# A nanobody against a bacterial nucleotidyltransferase domain

The starting design was a 124-residue nanobody that lay against one helix of its target, a bacterial protein containing a polymerase beta nucleotidyltransferase domain.

Target sequence: MPARLNSLICRLAELPYVDKIILFGSRARGDAQPRSDIDLAVFAPGATSQQWVQLVDLVQEAPTLLAIDLIWYEEAGEELKTKIRQEGKVLYDRSESGAESRKS

Starting nanobody: QVQLQESGGGLVQAGGSLKLSCTASGLTSSIKDMGWFRQIARKKREFVASINLRDGSTNYLDSVKGRFIISRDDAKNTLYLQMNSLKPEDTAVYYCAALWVDRSGGSGPAPVYWGQGTQVTVSS

Modelled complex:
Amino acid sequence: MPARLNSLICRLAELPYVDKIILFGSRARGDAQPRSDIDLAVFAPGATSQQWVQLVDLVQEAPTLLAIDLIWYEEAGEELKTKIRQEGKVLYDRSESGAESRKS
Amino acid sequence: QVQLQESGGGLVQAGGSLKLSCTASGLTSSIKDMGWFRQIARKKREFVASINLRDGSTNYLDSVKGRFIISRDDAKNTLYLQMNSLKPEDTAVYYCAALWVDRSGGSGPAPVYWGQGTQVTVSS
Repeated sequence: MPARLNSLICRLAELPYVDKIILFGSRARGDAQPRSDIDLAVFAPGATSQQWVQLVDLVQEAPTLLAIDLIWYEEAGEELKTKIRQEGKVLYDRSESGAESRKS
Repeated sequence: QVQLQESGGGLVQAGGSLKLSCTASGLTSSIKDMGWFRQIARKKREFVASINLRDGSTNYLDSVKGRFIISRDDAKNTLYLQMNSLKPEDTAVYYCAALWVDRSGGSGPAPVYWGQGTQVTVSS
């Protein structure tokens, strides 16, 4: 995992509407070329379109060397959802983090 | 893909009005939402207004409510932003944005397309 990608994942996880971030595609399968795109799926069922555009802007600002192909999971077609479920690796999951400890 | 072409920016006195236009071309039938964002130099791009293309509902940044009106002409694939009672703090580069949803059967991203921006300058 590129070190700058980890920083981006942390920033996205701070967004309250982001529930989960999954790596999929060739990097999740282990057959990526060094210059392959990074395929990320974001689970954000409560996000508005404005919030999604904000998230995309953050990703586009990220100082990574590789192109990031960003998928809004809830807006994806069923075939892509199946691919993400089959080959995806979880990078962040709000239900498994301490991020919610101070809200209740 | 989707191309966005903006026009209507310029220099205007405080209290004046401008109408921005954004014409969309390409695979426009998959656009879910359109909107306007603005950016002051060295600051983050901020949301201004949006319109849902399915149901016509709109959202506005609080500081522009009552002064700015977003609208769309579906026949021309054109998004508008009517800006009234302009203030010096409205000075920014205004960007048209389109949230595109992939129509293929389960593949492809949900990209955001941006125009190149149009400068709006409000003098006091």

Numbering runs sequentially along each chain, without an antibody scheme. Every structure and effect on binding described here came from computation, not experiment.

In CDR1, the binder's K32 and D33 hydrogen-bonded to target S49. In CDR3, L99 rested on target S49 and W52, and V112 on target V53 and V56. The framework contributed too: F37 and W114 met target V53, F47 met target Q50, and R45 formed a salt bridge with target D57, while K44 sat near the like charge of target R11.

Each candidate carried mutations in the binder and was compared with the parent sequence, the best design up to that point.

## The CDR3 loop and the CDR2 edge

The first candidate, P109→A, replaced a CDR3 proline that grazed target D69, L70 and I71. This mutation was predicted to strengthen binding, and it entered the parent sequence. Alanine itself only brushed L70 and I71, but its neighbors gained contacts: binder G108 made a backbone hydrogen bond with target W72, A110 packed against W52, and V101 against E75. Removing the proline ring probably let the loop settle along the target's L70–W72 strand.

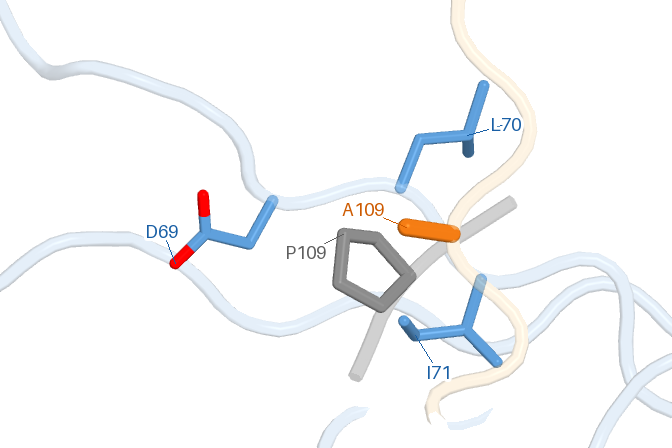
P109→A beside target D69, L70 and I71, with the old side chain gray, the new one orange and target residues blue. In every panel, a dashed line is a polar contact in that particular model; the text goes by what most predictions agree on, which may be fewer bonds.

R103→Y/G108→Y changed an arginine with no lasting target contact and the glycine bonded to target W72. Set against the parent sequence, this variant was a much weaker predicted binder. No reliable pose emerged. A tyrosine at 108 may have crowded the strand, though the two mutations could not be separated.

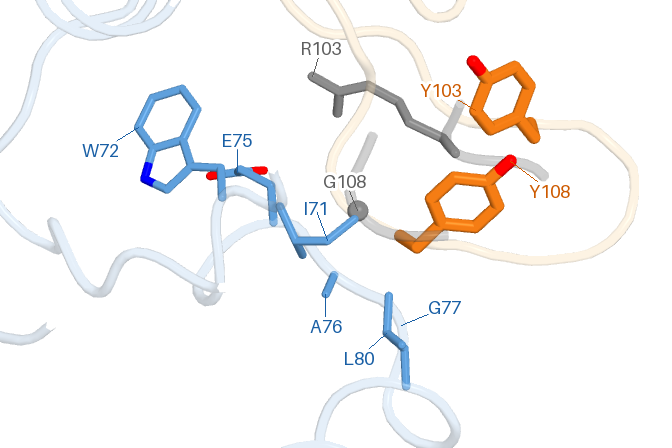
R103→Y/G108→Y near target I71, W72, E75 and A76.

N59→D altered a CDR2 residue in marginal contact with target Q50. Carrying it, the nanobody was predicted to bind about as well as the parent sequence, which was kept. The aspartate hydrogen-bonded to Q50, but a bond at an exposed edge may gain little over bonding to water.

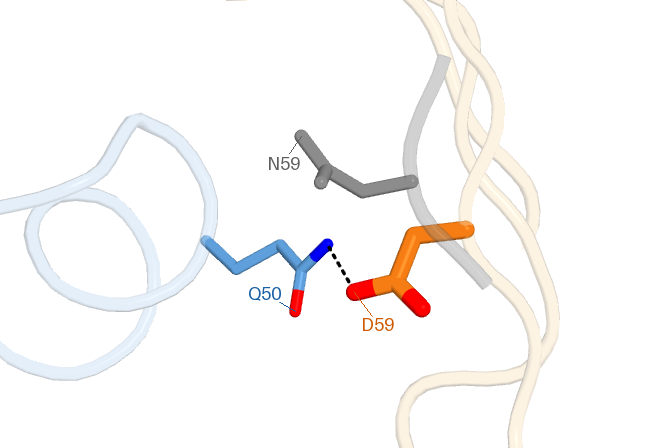
N59→D beside target Q50.

## CDR3 along the strand and helix

K32→G/G106→T removed the lysine bonded to target S49 and a glycine whose backbone bonded to that of target G77. Relative to the parent sequence, the pair seemed to strongly disfavor complex formation. The model found no convincing placement. Either the lost lysine bond or a branched side chain in the CDR3 turn could have been responsible.

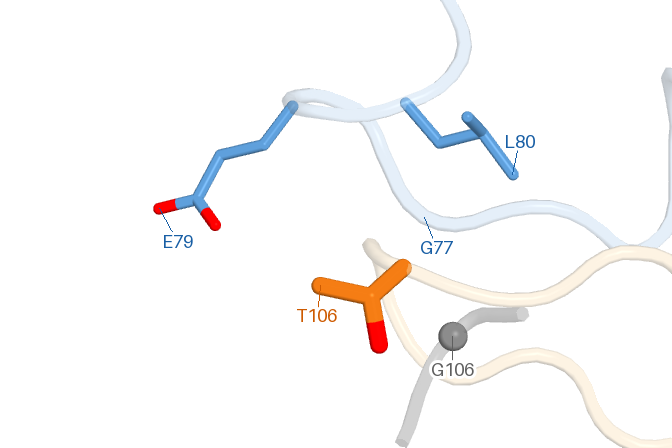
G106→T, laid onto the parent's pose, near target G77, E79 and L80.

V112→P replaced the valine lying on target V53 and V56. With proline there, predicted affinity fell sharply, and the pose became uncertain. Proline restricts the backbone and lacks an amide hydrogen, so it probably could not reproduce valine's fit against the helix.

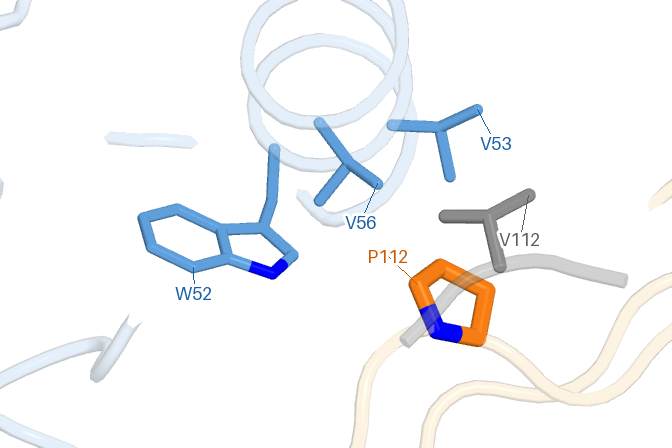
V112→P facing target W52, V53 and V56.

G108→T changed only the glycine paired with target W72. It was predicted to weaken binding greatly, and left no dependable pose. Glycine can approach another backbone closely and adopt angles that threonine cannot, and either property may have mattered here.

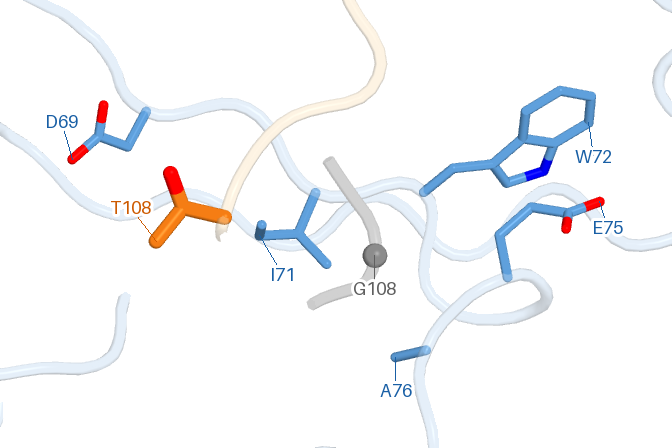
G108→T, laid onto the parent's pose, near target I71, W72 and E75.

S50→Y/V112→F put aromatic rings in place of a CDR2 serine that skimmed target Q50 and the valine on target V53 and V56. This candidate was a far weaker binder than the parent sequence in the model, with no trustworthy pose. Phenylalanine is hydrophobic like valine but may have been too large, and the tyrosine could also have interfered.

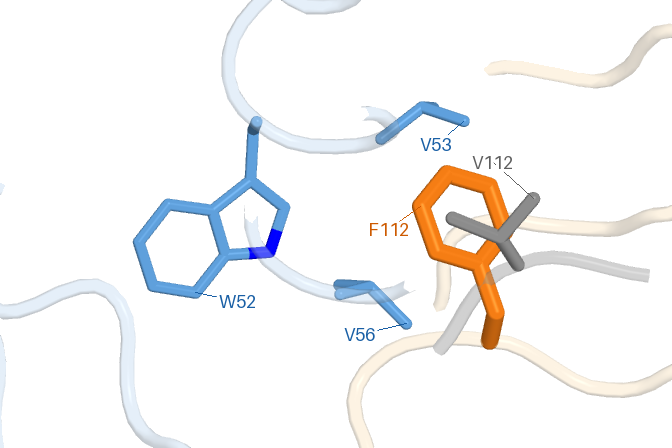
V112→F facing target W52, V53 and V56.

G106→M gave a long side chain to the glycine bonded to target G77. Carrying it, the nanobody was predicted to bind more weakly than the parent sequence. Methionine found no stable contact, and the bond between binder G108 and target W72 disappeared as well. The two glycine contacts apparently depended on the same loop shape.

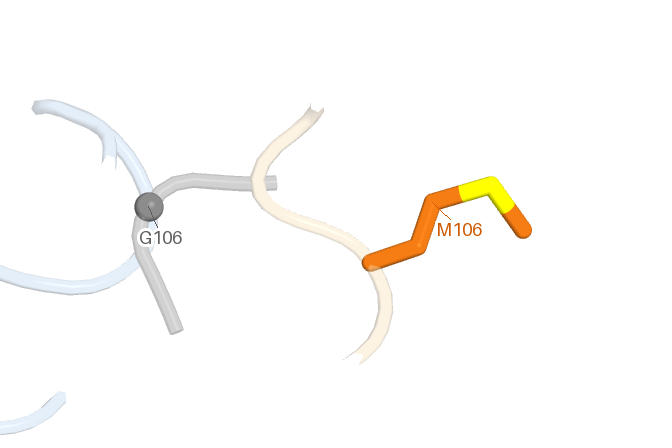
G106→M, with the parent laid onto the new pose and no target residue near enough to draw.

N59→D/S107→T combined the CDR2 change beside target Q50 with one at a serine that lightly touched target I71 and L80. The pair seemed to leave predicted complex formation unaffected and was not carried forward. Both contacts stayed marginal, and the aspartate's earlier hydrogen bond did not recur. Position 107 evidently had room for an extra methyl group.

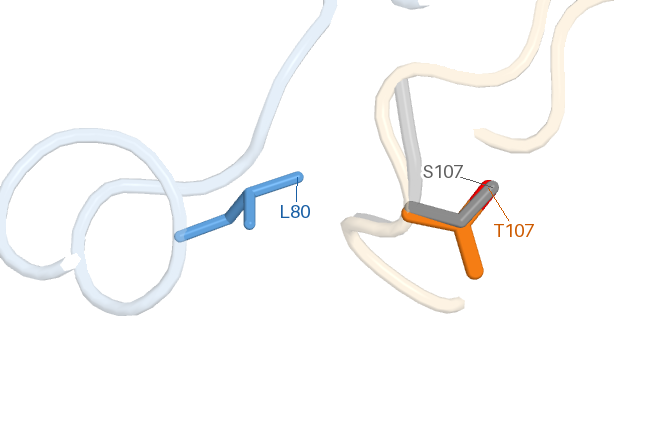
S107→T beside target L80.

## CDR1 and the start of CDR3

D33→N/L99→Y changed two residues that touched target S49, the aspartate through a hydrogen bond and the leucine while also resting on target W52. With both in place, computed affinity dropped steeply, and no credible pose remained. The lost charge or the bulkier ring may have disturbed the fit at this end of the helix.

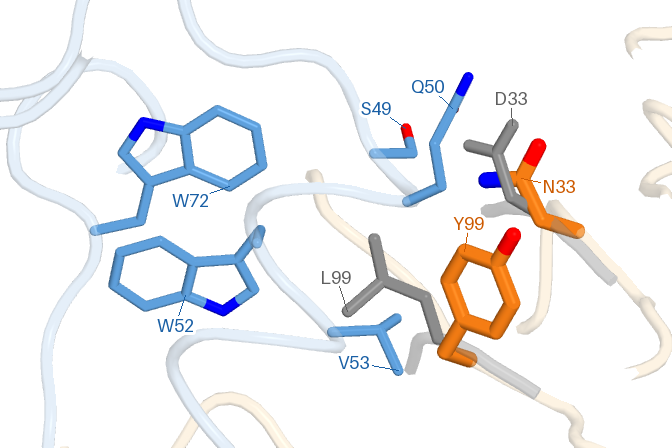
D33→N/L99→Y near target S49, Q50, W52, V53 and W72.

V101→N made a polar residue of the valine packed against target E75. It was predicted to weaken binding. The asparagine hydrogen-bonded to E75 and binder R45 gained packing on target D57, but binder K32 lost its bond to target S49. Glutamate has a nonpolar stem, and covering it was perhaps worth more than the new hydrogen bond.

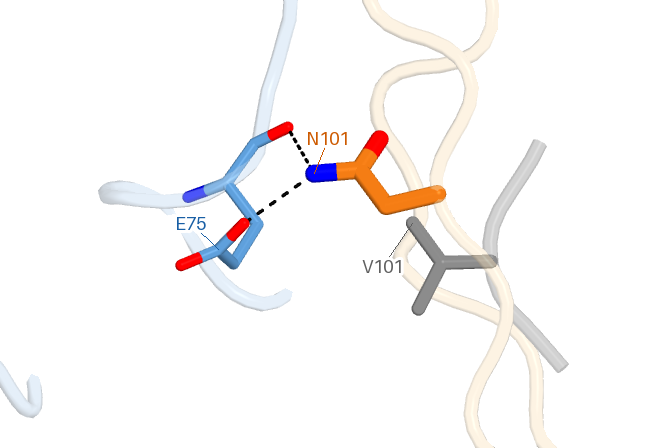
V101→N beside target E75.

## The C-terminal stretch of CDR3

G108→N/V112→N placed amides at the glycine paired with target W72 and the valine on target V53 and V56. Set against the parent sequence, it was a far weaker predicted binder, without a well-defined pose. Crowding at the strand and a polar group on the hydrophobic helix face were both plausible causes.

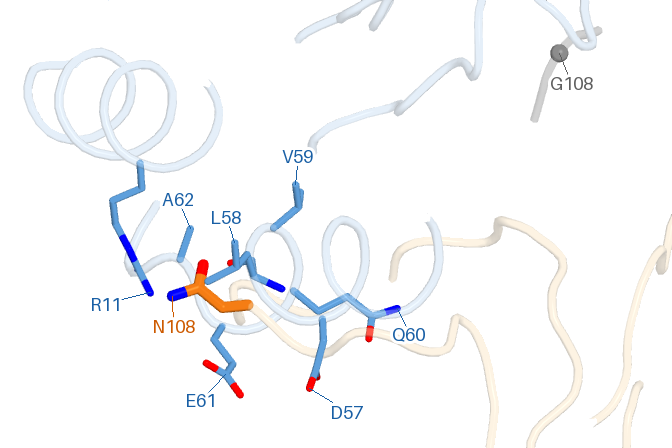
G108→N, laid onto the parent's pose, with target R11, D57, Q60 and E61 among the residues drawn.

P111→R replaced a proline that had no persistent target contact. Carrying it, the nanobody was predicted to bind much more strongly, and it became the parent sequence. The arginine formed a salt bridge with target D69. Binder R54 also paired with target E75, K32 packed on W72, and L99 reached V53. In exchange, binder R45 lost its bridge to target D57 and A110 its contacts with W52. The gain probably combined charge pairing with a resettled loop.

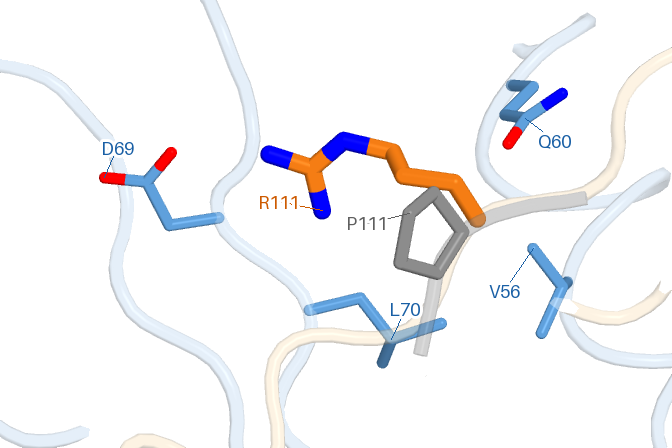
P111→R near target V56, Q60, D69 and L70.

S50→N/G108→A changed the serine at the edge of target Q50 and the glycine bonded to target W72. Relative to the new parent sequence, the pair seemed to disfavor complex formation heavily. The pose shifted, and although asparagine still skimmed Q50, alanine lost the backbone bond and only grazed target I71, E75–G77 and L80. Binder K32 lost its packing on target W72, and L99 on W52 and V53. The broken strand contact was the likelier cause.

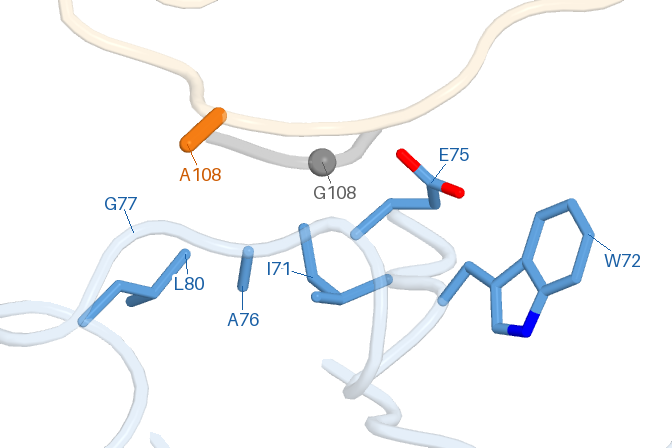
G108→A near target I71, W72, E75, A76, G77 and L80.

R103→I/R111→V removed two arginines, one just reaching target E75 and the other bridged to target D69. With these mutations, predicted affinity fell a long way. Neither new side chain held a target contact, and binder L99 came off target W52. Short hydrophobic residues presumably offered little to this acidic surface, though each mutation's share was unknown.

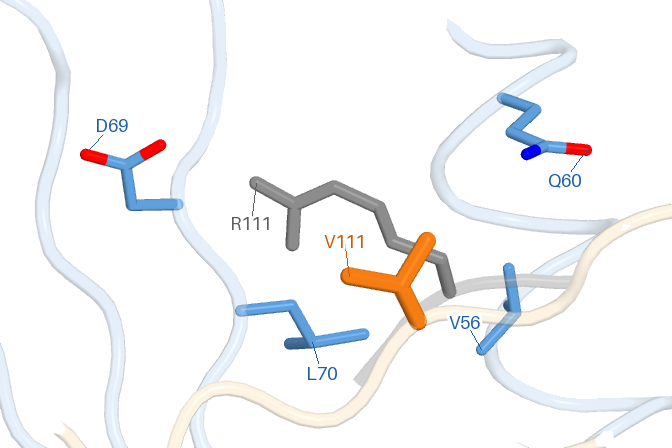
R111→V near target V56, Q60, D69 and L70.

G108→A, now alone, added one methyl group to the glycine paired with target W72. It was predicted to weaken binding greatly. The binder again shifted and lost the backbone bond, along with its K32, R54 and L99 contacts to target W72, E75 and W52, respectively. New contacts from binder F37 to target Q54 and from R45 to D57 did not compensate. Even the smallest side chain seemed enough to disrupt the strand pairing.

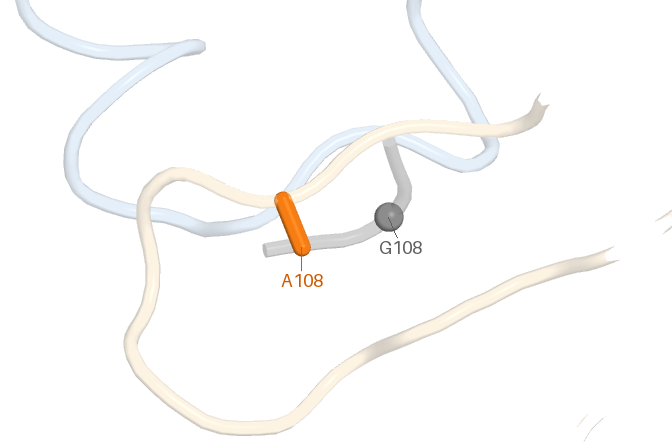
G108→A, with the parent laid onto the new pose and no target residue close enough to show.

R111→Q swapped the arginine bridged to target D69 for a neutral polar residue. This variant was a weaker predicted binder than the parent sequence. Glutamine made no lasting contact and the pose moved: binder R45 returned to target D57 and G106 bonded to E78, while the same K32, R54 and L99 contacts were lost. Since glutamine also frees the backbone of proline's ring, arginine's charge or reach probably mattered in its own right.

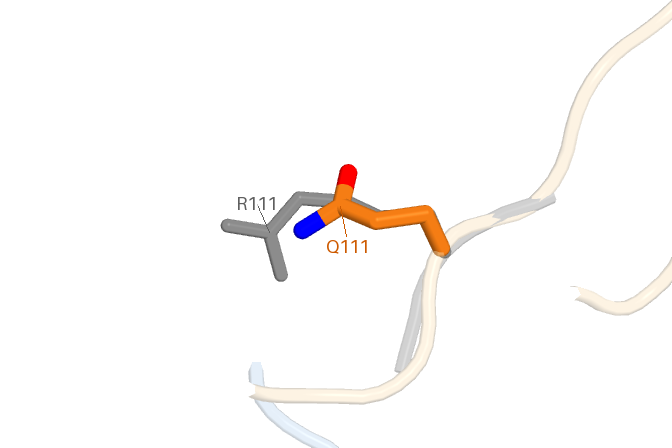
R111→Q, with the parent laid onto the new pose and no target residue within drawing range.

K32→N/A110→I changed the lysine touching target S49 and W72, and an alanine that rested on W72 and bonded to the backbone of target L70. Carrying both, the nanobody was predicted to bind more strongly than the parent sequence, and both were kept. Isoleucine retained the backbone bond and packed against target W52, V56, L70 and W72. Asparagine only brushed W72, and binder L99 lost contact with target S49 and W72. Filling the hydrophobic space between helix and strand was the likely benefit, although neither mutation was tested alone.

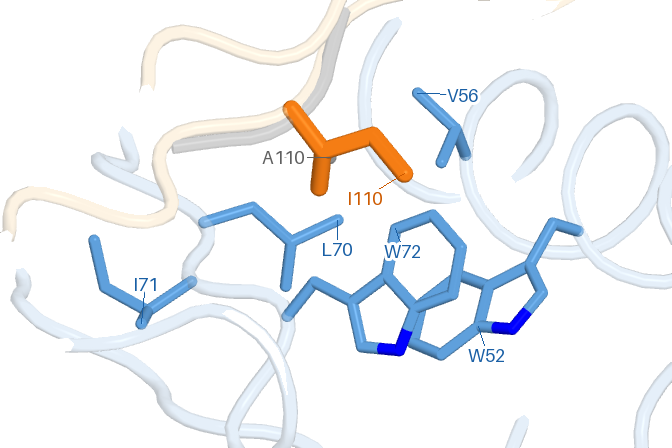
A110→I among target W52, V56, L70, I71 and W72.

## The whole interface

The best design carried K32→N/P109→A/A110→I/P111→R. It had a confidently modelled interface and was predicted to bind far more strongly than the starting nanobody.

Final nanobody: QVQLQESGGGLVQAGGSLKLSCTASGLTSSINDMGWFRQIARKKREFVASINLRDGSTNYLDSVKGRFIISRDDAKNTLYLQMNSLKPEDTAVYYCAALWVDRSGGSGAIRVYWGQGTQVTVSS

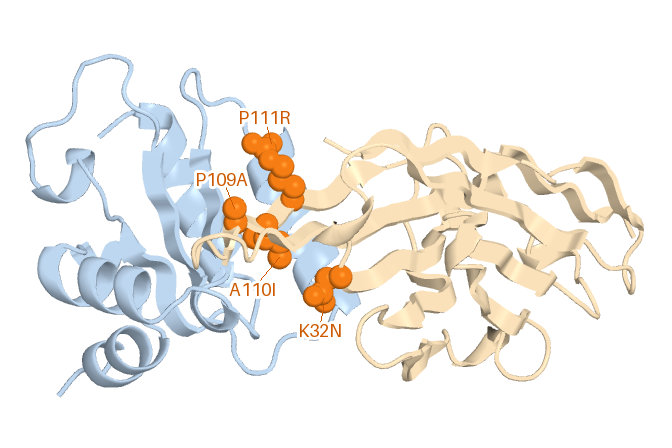
The final complex, with the target pale blue, the binder pale orange and side chains that differ from the start as orange spheres.

The predictions favored hydrophobic cover for target W52, V53, V56, L70 and W72, supplied by binder F37, L99, I110, V112 and W114. Binder D33 and F47 held target S49 and Q50, and V101 lay against W72 and E75. Backbone hydrogen bonds fastened CDR3 in place, joining binder G106, G108 and I110 to target G77, W72 and L70, with alanine preferred to proline at 109.

Arginine was the favored residue among those tried at 111, although in the final model it lay against target Q60 without a steady D69 bridge, so that particular pairing remained uncertain. Binder R103 supplied a salt bridge to target E75.

The predictions argued against any side chain at 108, against replacing glycine at 106, and against proline at 112 or asparagine at 101. Aromatic residues at 99 and 112 were suspect, but appeared only alongside other mutations. The conservative changes at 59 and 107 made little difference. Overall, the models favored a glycine-rich loop lying close against the target's strand, with medium-sized hydrophobic side chains turned toward its helix.